# Editing a nanobody against bacterial tRNA-specific adenosine deaminase

The target, tRNA-specific adenosine deaminase: MTRDPLRYPTPALDEAYVRAALAAADAADPRDVPVGAVVFDAEGRELARAANAREATGDPTAHAEILALRRAAQVAGDGWRLTDATLAVTLEPCTMCAGALVLARVRRLVFGAWEPKTGAVGSLWDVVRDRRLNHRPEVRGGVLESECAARLDAFFRTQRP

The starting nanobody, numbered sequentially along its chain: QVQLQESGGGLVQAGGSLRLSCAASGSISSSRIVTWYRQAPGKQREWVATMINGGTLLYASSVEGRFTLSRDNAKNTVYLQMNSLKPEDTAVYYCNLSRGGLEYWGQGTQVTVSS

The two are predicted to dock like this:
């Protein structure tokens, strides 16, 4: 049985997924850093999307990844598991979100811009690929990095004196 | 060997419409991602629109609201309906199909929008 369209990812697939995450970021409140996340199943169906909503909700855990993972689990129909799902994010997940996607059993993580200060998928440290973990996603970073970084830079430009 | 054939390009006045087609020859019955790009003379290739096999449709901001993707599964063809065309849309339009770890490109179709 041919098992897995994700067995053969291409640059075009990864780019499409991150572009969907960029589109999701547009739903962020103007006060929030515009990070977007989308969860796709093994056939490329979108299970959920979200934008960062920490400022909008007053919830310190309301990152795009957390909201997207929660919403995707509600519709995936496999309890809490997101087996064979891809999480696409415009910015390297922080420690909280990196841990969450591991616990959700996400198969593949694709992200845009690297985050040197807080990124937990190789920048600050790596909490998703330690071989002592009982689940480790496949990871592709830097996808559409310039576009993802520019979106964030545009937001932070409005914050400078 | 898989070949892609774009069609539907041509000369049209500003405000007009064209429908581009992207059809695969050979045994490809479906593709995971279909992406349209365009390239004007002297410029870098620009992303236009993407159809992900699960139904997600994505558009560049410069064309959103004017261009629409659709597909005909029986013909293994993806369409790009281009409405309200502007001179800035003048370019060679390419489709790209991604499946099984490989990408396939067509040779392109010229779209020229006169003012």
């Amino acid at each position: 049985m041919t098992r897995d369209p994700l067995r053969y990812p291409t640059p075009a697939l990864d780019e499409a997924y991150v572009r969907a995450a960029l589109a999701a970021a547009d739903a962020a409140d103007p006060r929030d850093v515009p990070v977007g996340a989308v969860v796709f199943d093994a056939e490329g169906r979108e299970l959920a999307r979200a934008a960062n909503a920490r400022e909008a909700t007053g919830d310190p855990t309301a990152h795009a990844e957390i909201l997207a993972l929660r919403r995707a689990a509600q519709v995936a129909g496999d309890g809490w598991r997101l087996t064979d799902a891809t999480l696409a994010v415009t910015l390297e997940p922080c420690t909280m979100c990196a841990g969450a996607l591991v616990l959700a059993r996400v198969r593949r993580l694709v992200f845009g811009a690297w985050e040197p200060k807080t990124g937990a998928v190789g920048s600050l440290w790596d909490v998703v690929r330690d071989r002592r973990l009982n689940h480790r996603p496949e990871v592709r970073g830097g996808v559409l990095e310039s576009e993802c970084a520019a979106r964030l830079d545009a937001f932070f430009r409005t914050q400078r004196p | 060997q898989v070949q892609l054939q774009e069609s539907g390009g041509g000369l049209v006045q500003a405000g007009g419409s064209l429908r581009l087609s992207c059809a695969a020859s050979g045994s490809i019955s479906s593709s995971r991602i279909v992406t349209w790009y365009r390239q004007a003379p002297g410029k870098q290739r620009e992303w236009v629109a993407t159809m992900i096999n699960g139904g997600t449709l994505l558009y560049a901001s410069s064309v959103e609201g004017r261009f629409t993707l659709s597909r005909d599964n029986a013909k293994n063809t993806v369409y790009l309906q281009m409405n309200s065309l502007k001179p800035e849309d003048t370019a060679v339009y390419y489709c790209n199909l991604s499946r099984g770890g490989l990408e396939y490109w067509g040779q392109g179709t010229q779209v020229t929008v006169s003012s």

All structures here are computed, and every statement about binding is a prediction from a modeled interface rather than a measurement.

## The CDR2 face and neighboring loops

The first design puts alanine in place of Gly54 and phenylalanine in place of Leu58, both in the nanobody's CDR2. Gly54 grazes the target's Glu43–Arg45 loop, while Leu58 rests on the target's helical Arg19 and Ala20. The pair is predicted to weaken binding greatly. No reliable complex emerges, and either enlargement could be responsible.

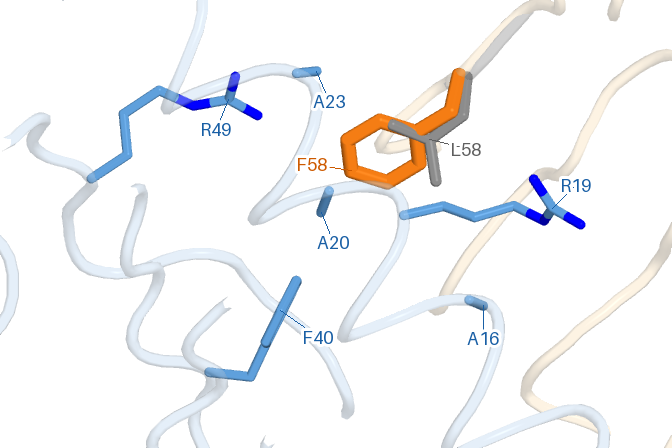
Phenylalanine in place of Leu58, overlaid on the earlier pose near target Arg19 and Ala20, with the old side chain gray, the new one orange and target residues blue. In every panel, a dashed line is a polar contact in that particular model; the text goes by what most predictions agree on, which may be fewer bonds.

Working from the starting sequence again, the next design has tryptophan in place of Ile33 (CDR1) and arginine in place of Gly101 (CDR3). Ile33 sits against target Leu13 and Ala16, and Gly101 makes a backbone-to-backbone hydrogen bond with target Tyr8. This is expected to reduce affinity sharply. The model finds no trustworthy placement, perhaps because both edits add bulk where the chains already meet.

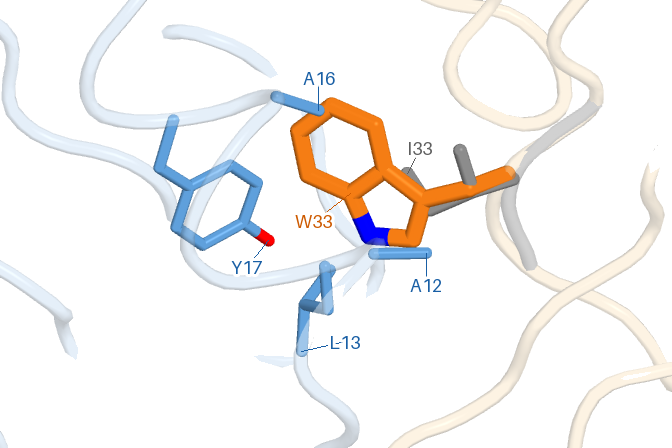
Tryptophan in place of Ile33, overlaid on the earlier pose by target Leu13 and Ala16.

Next come isoleucine in place of Thr50 and valine in place of Ile52, in CDR2. Thr50 only brushes target Ala16, whereas Ile52 fills a largely hydrophobic patch formed by target Ala16, Tyr17, Phe40 and Gly44. The design is predicted to bind far more weakly, with no dependable docking. Valine may underfill the patch, or the new isoleucine may crowd the helix.

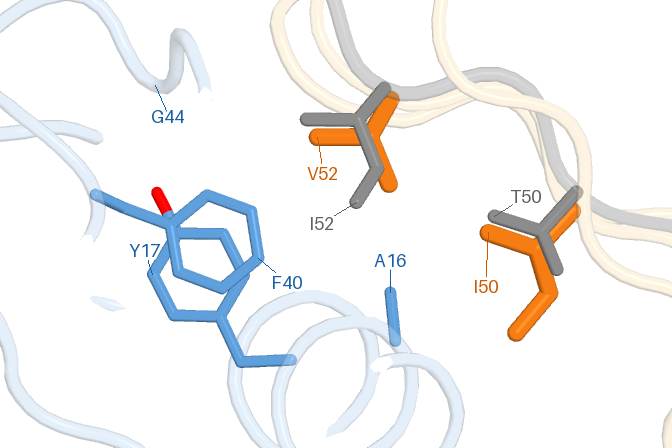
Valine in place of Ile52 and isoleucine in place of Thr50, with target Ala16, Tyr17 and Phe40.

Another CDR2 design combines isoleucine in place of Gly54, beside the target loop, with phenylalanine in place of Thr56, which hydrogen-bonds to target Glu46. A large drop in affinity is predicted, and the binding geometry is uncertain. Phenylalanine cannot supply that bond, and isoleucine lacks glycine's backbone freedom, so both are plausible causes.

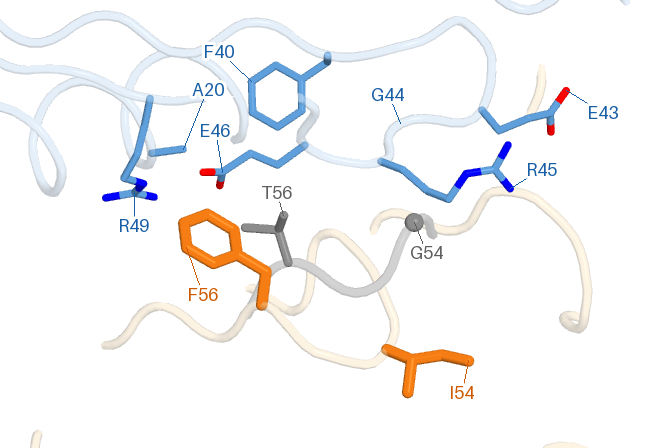
Phenylalanine in place of Thr56 and isoleucine in place of Gly54, near target Glu43 through Glu46.

Now try arginine in place of Ile52, on the hydrophobic patch, and tyrosine in place of Leu58, against target Arg19 and Ala20. These edits are predicted to weaken binding severely. Without a credible complex the reason is a guess, but burying a charge against target Tyr17 and Phe40 would be costly, and tyrosine may be too large.

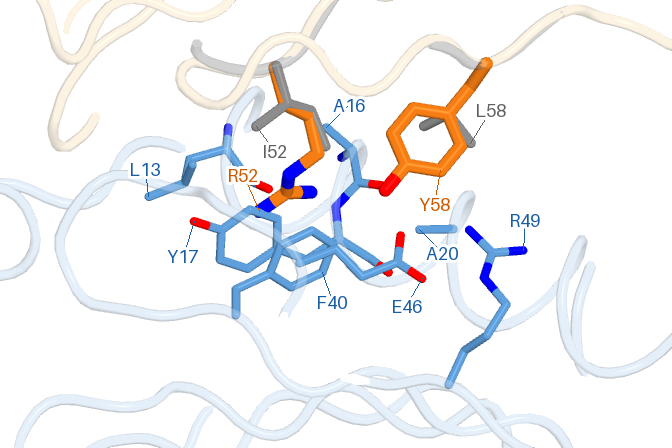
Arginine in place of Ile52 and tyrosine in place of Leu58, overlaid on the earlier pose near target Tyr17, Ala20 and Phe40.

## CDR1 and the target helix

Ser31 in CDR1 has no consistent contact with the target. With alanine in place of Ser31, predicted affinity is essentially unchanged, and the starting sequence remains the running best. The alanine just reaches target Leu6, which suggests a peripheral position where the hydroxyl matters little.

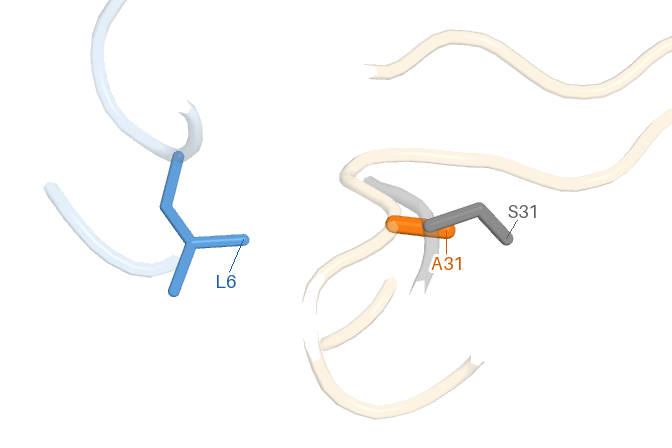
Alanine in place of Ser31, with target Leu6.

The following design has valine in place of Ile33, trimming the side chain that meets target Leu13 and Ala16. It is predicted to bind much more tightly and becomes the running best. Val33 lies against target Ala12 and Ala16. Elsewhere, the nanobody's Thr50 settles onto Ala16 and its Asn53 hydrogen-bonds to the backbone of target Glu43, although its Arg32 loses packing against target Pro5. The shorter side chain probably lets the helix seat more snugly.

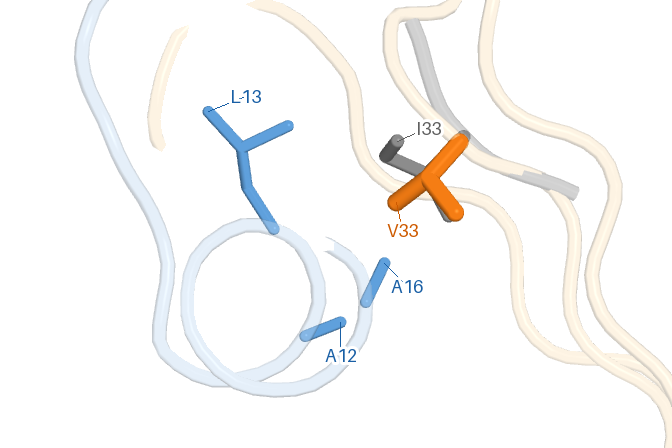
Valine in place of Ile33, with target Ala12, Leu13 and Ala16.

On that background, one design adds tyrosine in place of Val33, on the helix alanines, and histidine in place of Gly54, which skims target Gly44 and Arg45. The combination is expected to reduce affinity greatly and yields no convincing complex. Crowding at either site would fit the earlier results, though this pair cannot separate them.

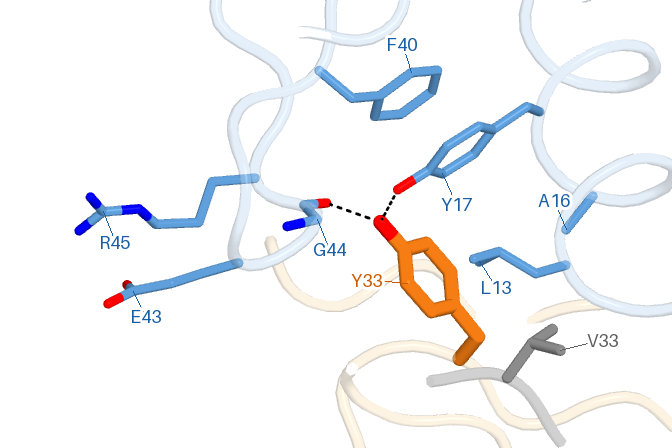
Tyrosine in place of Val33, with target Leu13, Ala16 and Tyr17.

## Around target Phe40 and Thr10

Here phenylalanine goes in place of both Ile52, on the Tyr17 and Phe40 patch of the target, and Leu58, on target Arg19 and Ala20. The design is predicted to bind more weakly than the running best. Phe52 gains target Ala20 but leaves Gly44, while Phe58 trades Arg19 for Ala23. The nanobody shifts, bringing its Tyr37 and Asn96 onto target Ala12 and breaking the hydrogen bonds from its Thr56 to Glu46 and its Ser98 to Thr10. Fitting both rings may pull it out of register.

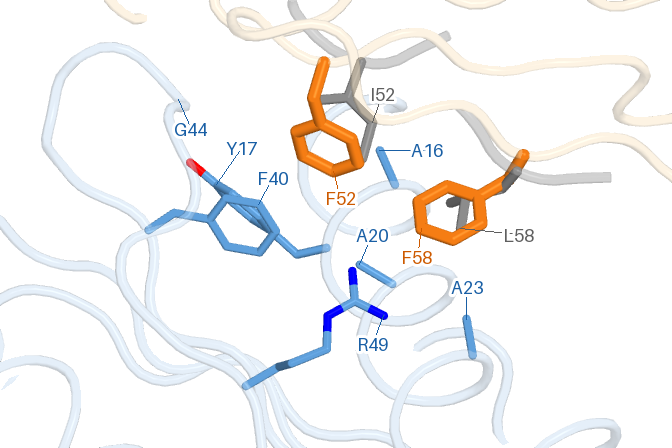
Phenylalanine in place of Ile52 and Leu58, near target Tyr17, Ala20, Ala23 and Phe40.

A lone edit, isoleucine in place of Thr56, changes the hydrogen-bond partner of target Glu46. It is predicted to weaken binding. Ile56 leans on target Phe40 and Glu46, while Val33 loses target Ala12 and Ile52 loses target Gly44. The added nonpolar contact apparently does not compensate for taking a hydroxyl away from a carboxylate.

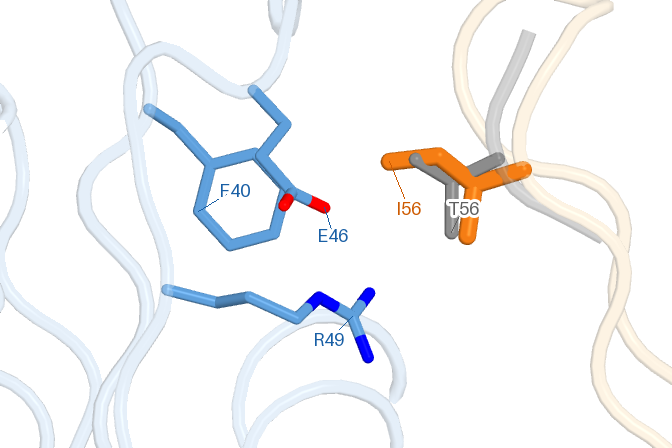
Isoleucine in place of Thr56, with target Phe40 and Glu46.

The next design pairs phenylalanine in place of Ile52, on the hydrophobic patch, with aspartate in place of Ser98, a CDR3 residue hydrogen-bonded to target Thr10. This is expected to enhance affinity, and both edits join Val33 in the running best. Phe52 covers target Ala16, Tyr17, Ala20 and Phe40, and Asp98 preserves the Thr10 bond. Nanobody Arg32 now lies against target Glu43 and Gly44, and Asn53 against Arg45, while Val33 and Thr50 lose helix contacts.

The ring plausibly suits this aromatic patch, though aspartate may share the credit. The contrast with the double-phenylalanine design also casts suspicion on Phe58.

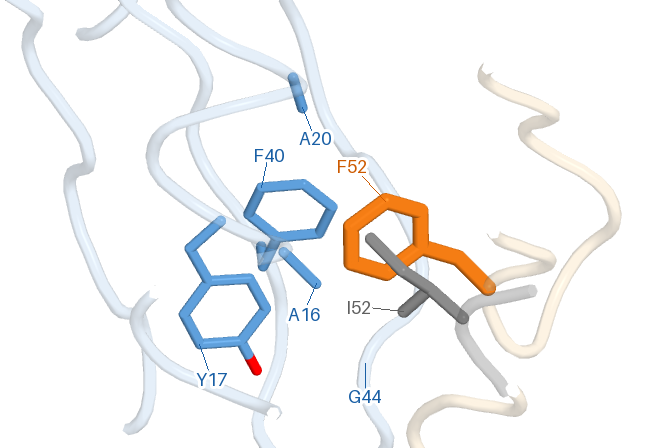
Phenylalanine in place of Ile52, with target Ala16, Tyr17, Ala20 and Phe40.

## The target's Glu43 loop

Asn53 in CDR2 bonds to the backbone of target Glu43 and rests against Arg45, while Gly100 in CDR3 lightly contacts target Arg3 and Tyr8. With glutamate in place of Asn53 and leucine in place of Gly100, the nanobody is predicted to bind more weakly. Glu53 forms a salt bridge with Arg45 but gives up the backbone bond and sits against the like-charged Glu43. Leu100 reaches target Leu6. Those gains may be outweighed by the lost bond, repulsion or a stiffer CDR3.

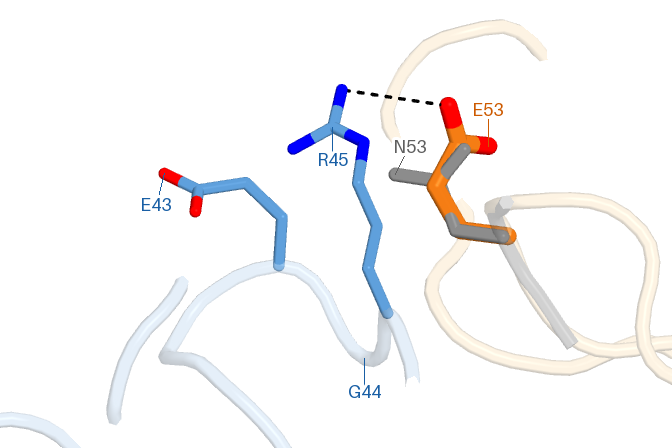
Glutamate in place of Asn53, with target Glu43, Gly44 and Arg45.

Then comes tryptophan in place of Arg32, with serine in place of Asn53, the Glu43 backbone partner. In CDR1, Arg32 hydrogen-bonds to the backbones of target Pro5 and Tyr8 and touches Pro5, Leu13, Glu43 and Gly44. Predicted binding is far weaker, and no position for the nanobody can be trusted. Tryptophan is unlikely to reproduce arginine's reach and bonding, and serine may fall short of the loop.

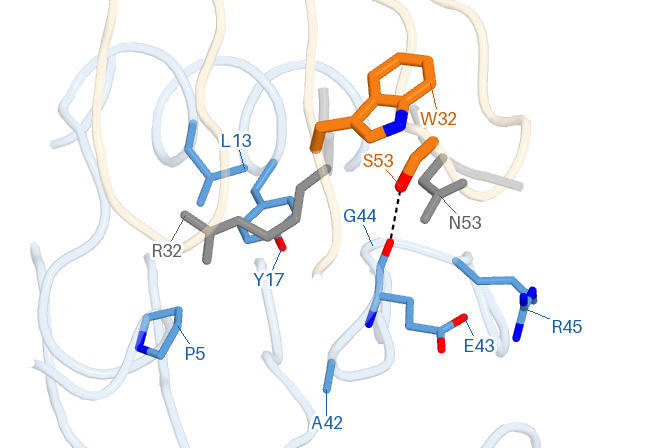
Tryptophan in place of Arg32 and serine in place of Asn53, near target Pro5, Leu13 and Glu43.

## CDR3 and the start of the helix

Arginine in place of Asp98 reverses the charge on the residue bonded to target Thr10. This edit alone is expected to reduce affinity drastically, leaving no well-defined complex. Arginine may be too long here. Thr10 also lies just before the helix's amino end, where exposed backbone amides generally prefer hydrogen-bond acceptors to a positive charge.

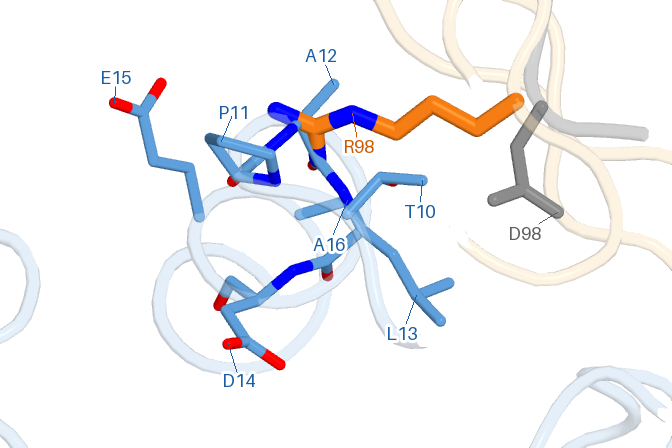
Arginine in place of Asp98, overlaid on the earlier pose by target Thr10 through Ala16.

In the running best, Gly101 makes only glancing contact with target Tyr8 and Thr10. Alanine in place of Gly101 is predicted to leave binding about the same and is not kept. Ala101 has no steady partner. Nanobody Asp98 loses its Thr10 bond and Glu103 its packing on target Thr10 and Ala12, while Tyr37 gains target Ala12 and Asn53 presses against Glu43 and Gly44. These changes may roughly cancel.

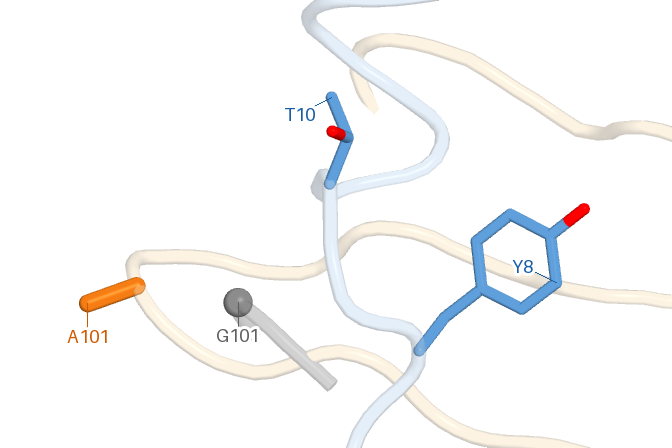
Alanine in place of Gly101, with target Tyr8 and Thr10.

Another design puts threonine in place of Ser31, now faintly touching target Glu43, and glutamate in place of Asp98, the Thr10 partner. It is predicted to strengthen binding, and both edits are kept. Thr31 makes no lasting contact. Glu98 exchanges the hydrogen bond for packing against target Thr10 and Leu13, and Val33 regains target Ala16. Glutamate's extra reach with the same charge is the likelier explanation, though neither edit is tested alone.

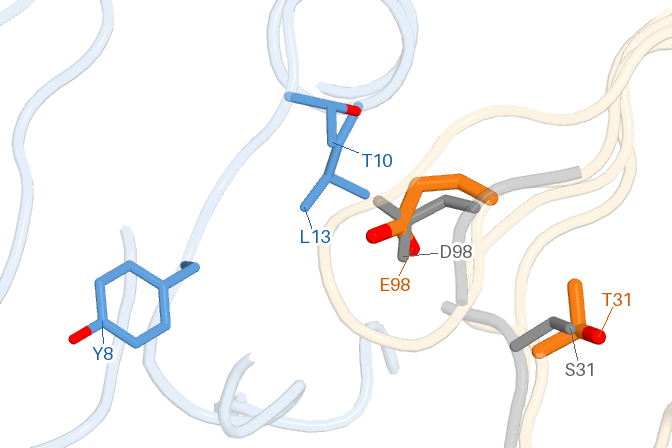
Glutamate in place of Asp98 and threonine in place of Ser31, with target Tyr8, Thr10 and Leu13.

## What this target wants from a binder

The best design overall carries Thr31, Val33, Phe52 and Glu98. Its interface is modeled with confidence, and it is predicted to bind much more tightly than the starting nanobody.

Final sequence: QVQLQESGGGLVQAGGSLRLSCAASGSISSTRVVTWYRQAPGKQREWVATMFNGGTLLYASSVEGRFTLSRDNAKNTVYLQMNSLKPEDTAVYYCNLERGGLEYWGQGTQVTVSS

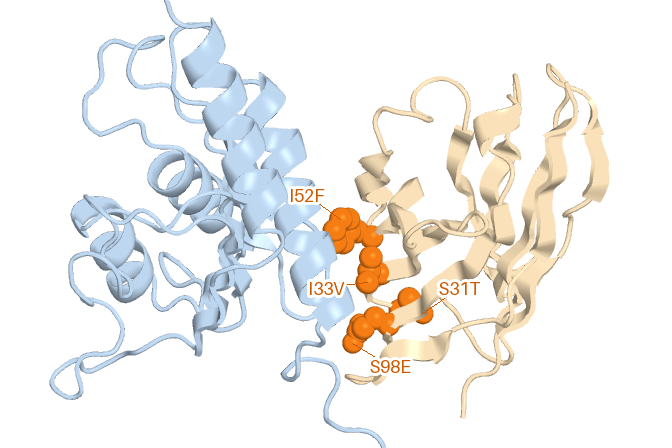
The final complex, with the target pale blue, the nanobody pale orange and side chains that differ from the start as orange spheres.

The predictions favor a closely fitted hydrophobic center: compact valine at nanobody position 33 against target Leu13 and Ala16, a large nonpolar residue such as phenylalanine at 52 against Tyr17 and Phe40, and leucine at 58 against Arg19 and Ala20. The framework's Trp47, never edited, also contacts Arg19.

Around that center, they favor keeping the nanobody's hydrogen-bonding residues: Arg32 and Asn53 for the target's loop backbones, and Thr56 for Glu46. In CDR3, an acidic residue suits position 98 near target Thr10, while the untested Glu103 bonds to the backbone of target Ala12. Positions 31 and 101 tolerate alanine.

The clearest things to avoid, by these predictions, are arginine at 98 and a nonpolar replacement for Thr56. Aromatics at 32, 33 or 58, valine or arginine at 52, and any replacement of Gly54 are also suspect, but that evidence comes only from paired edits.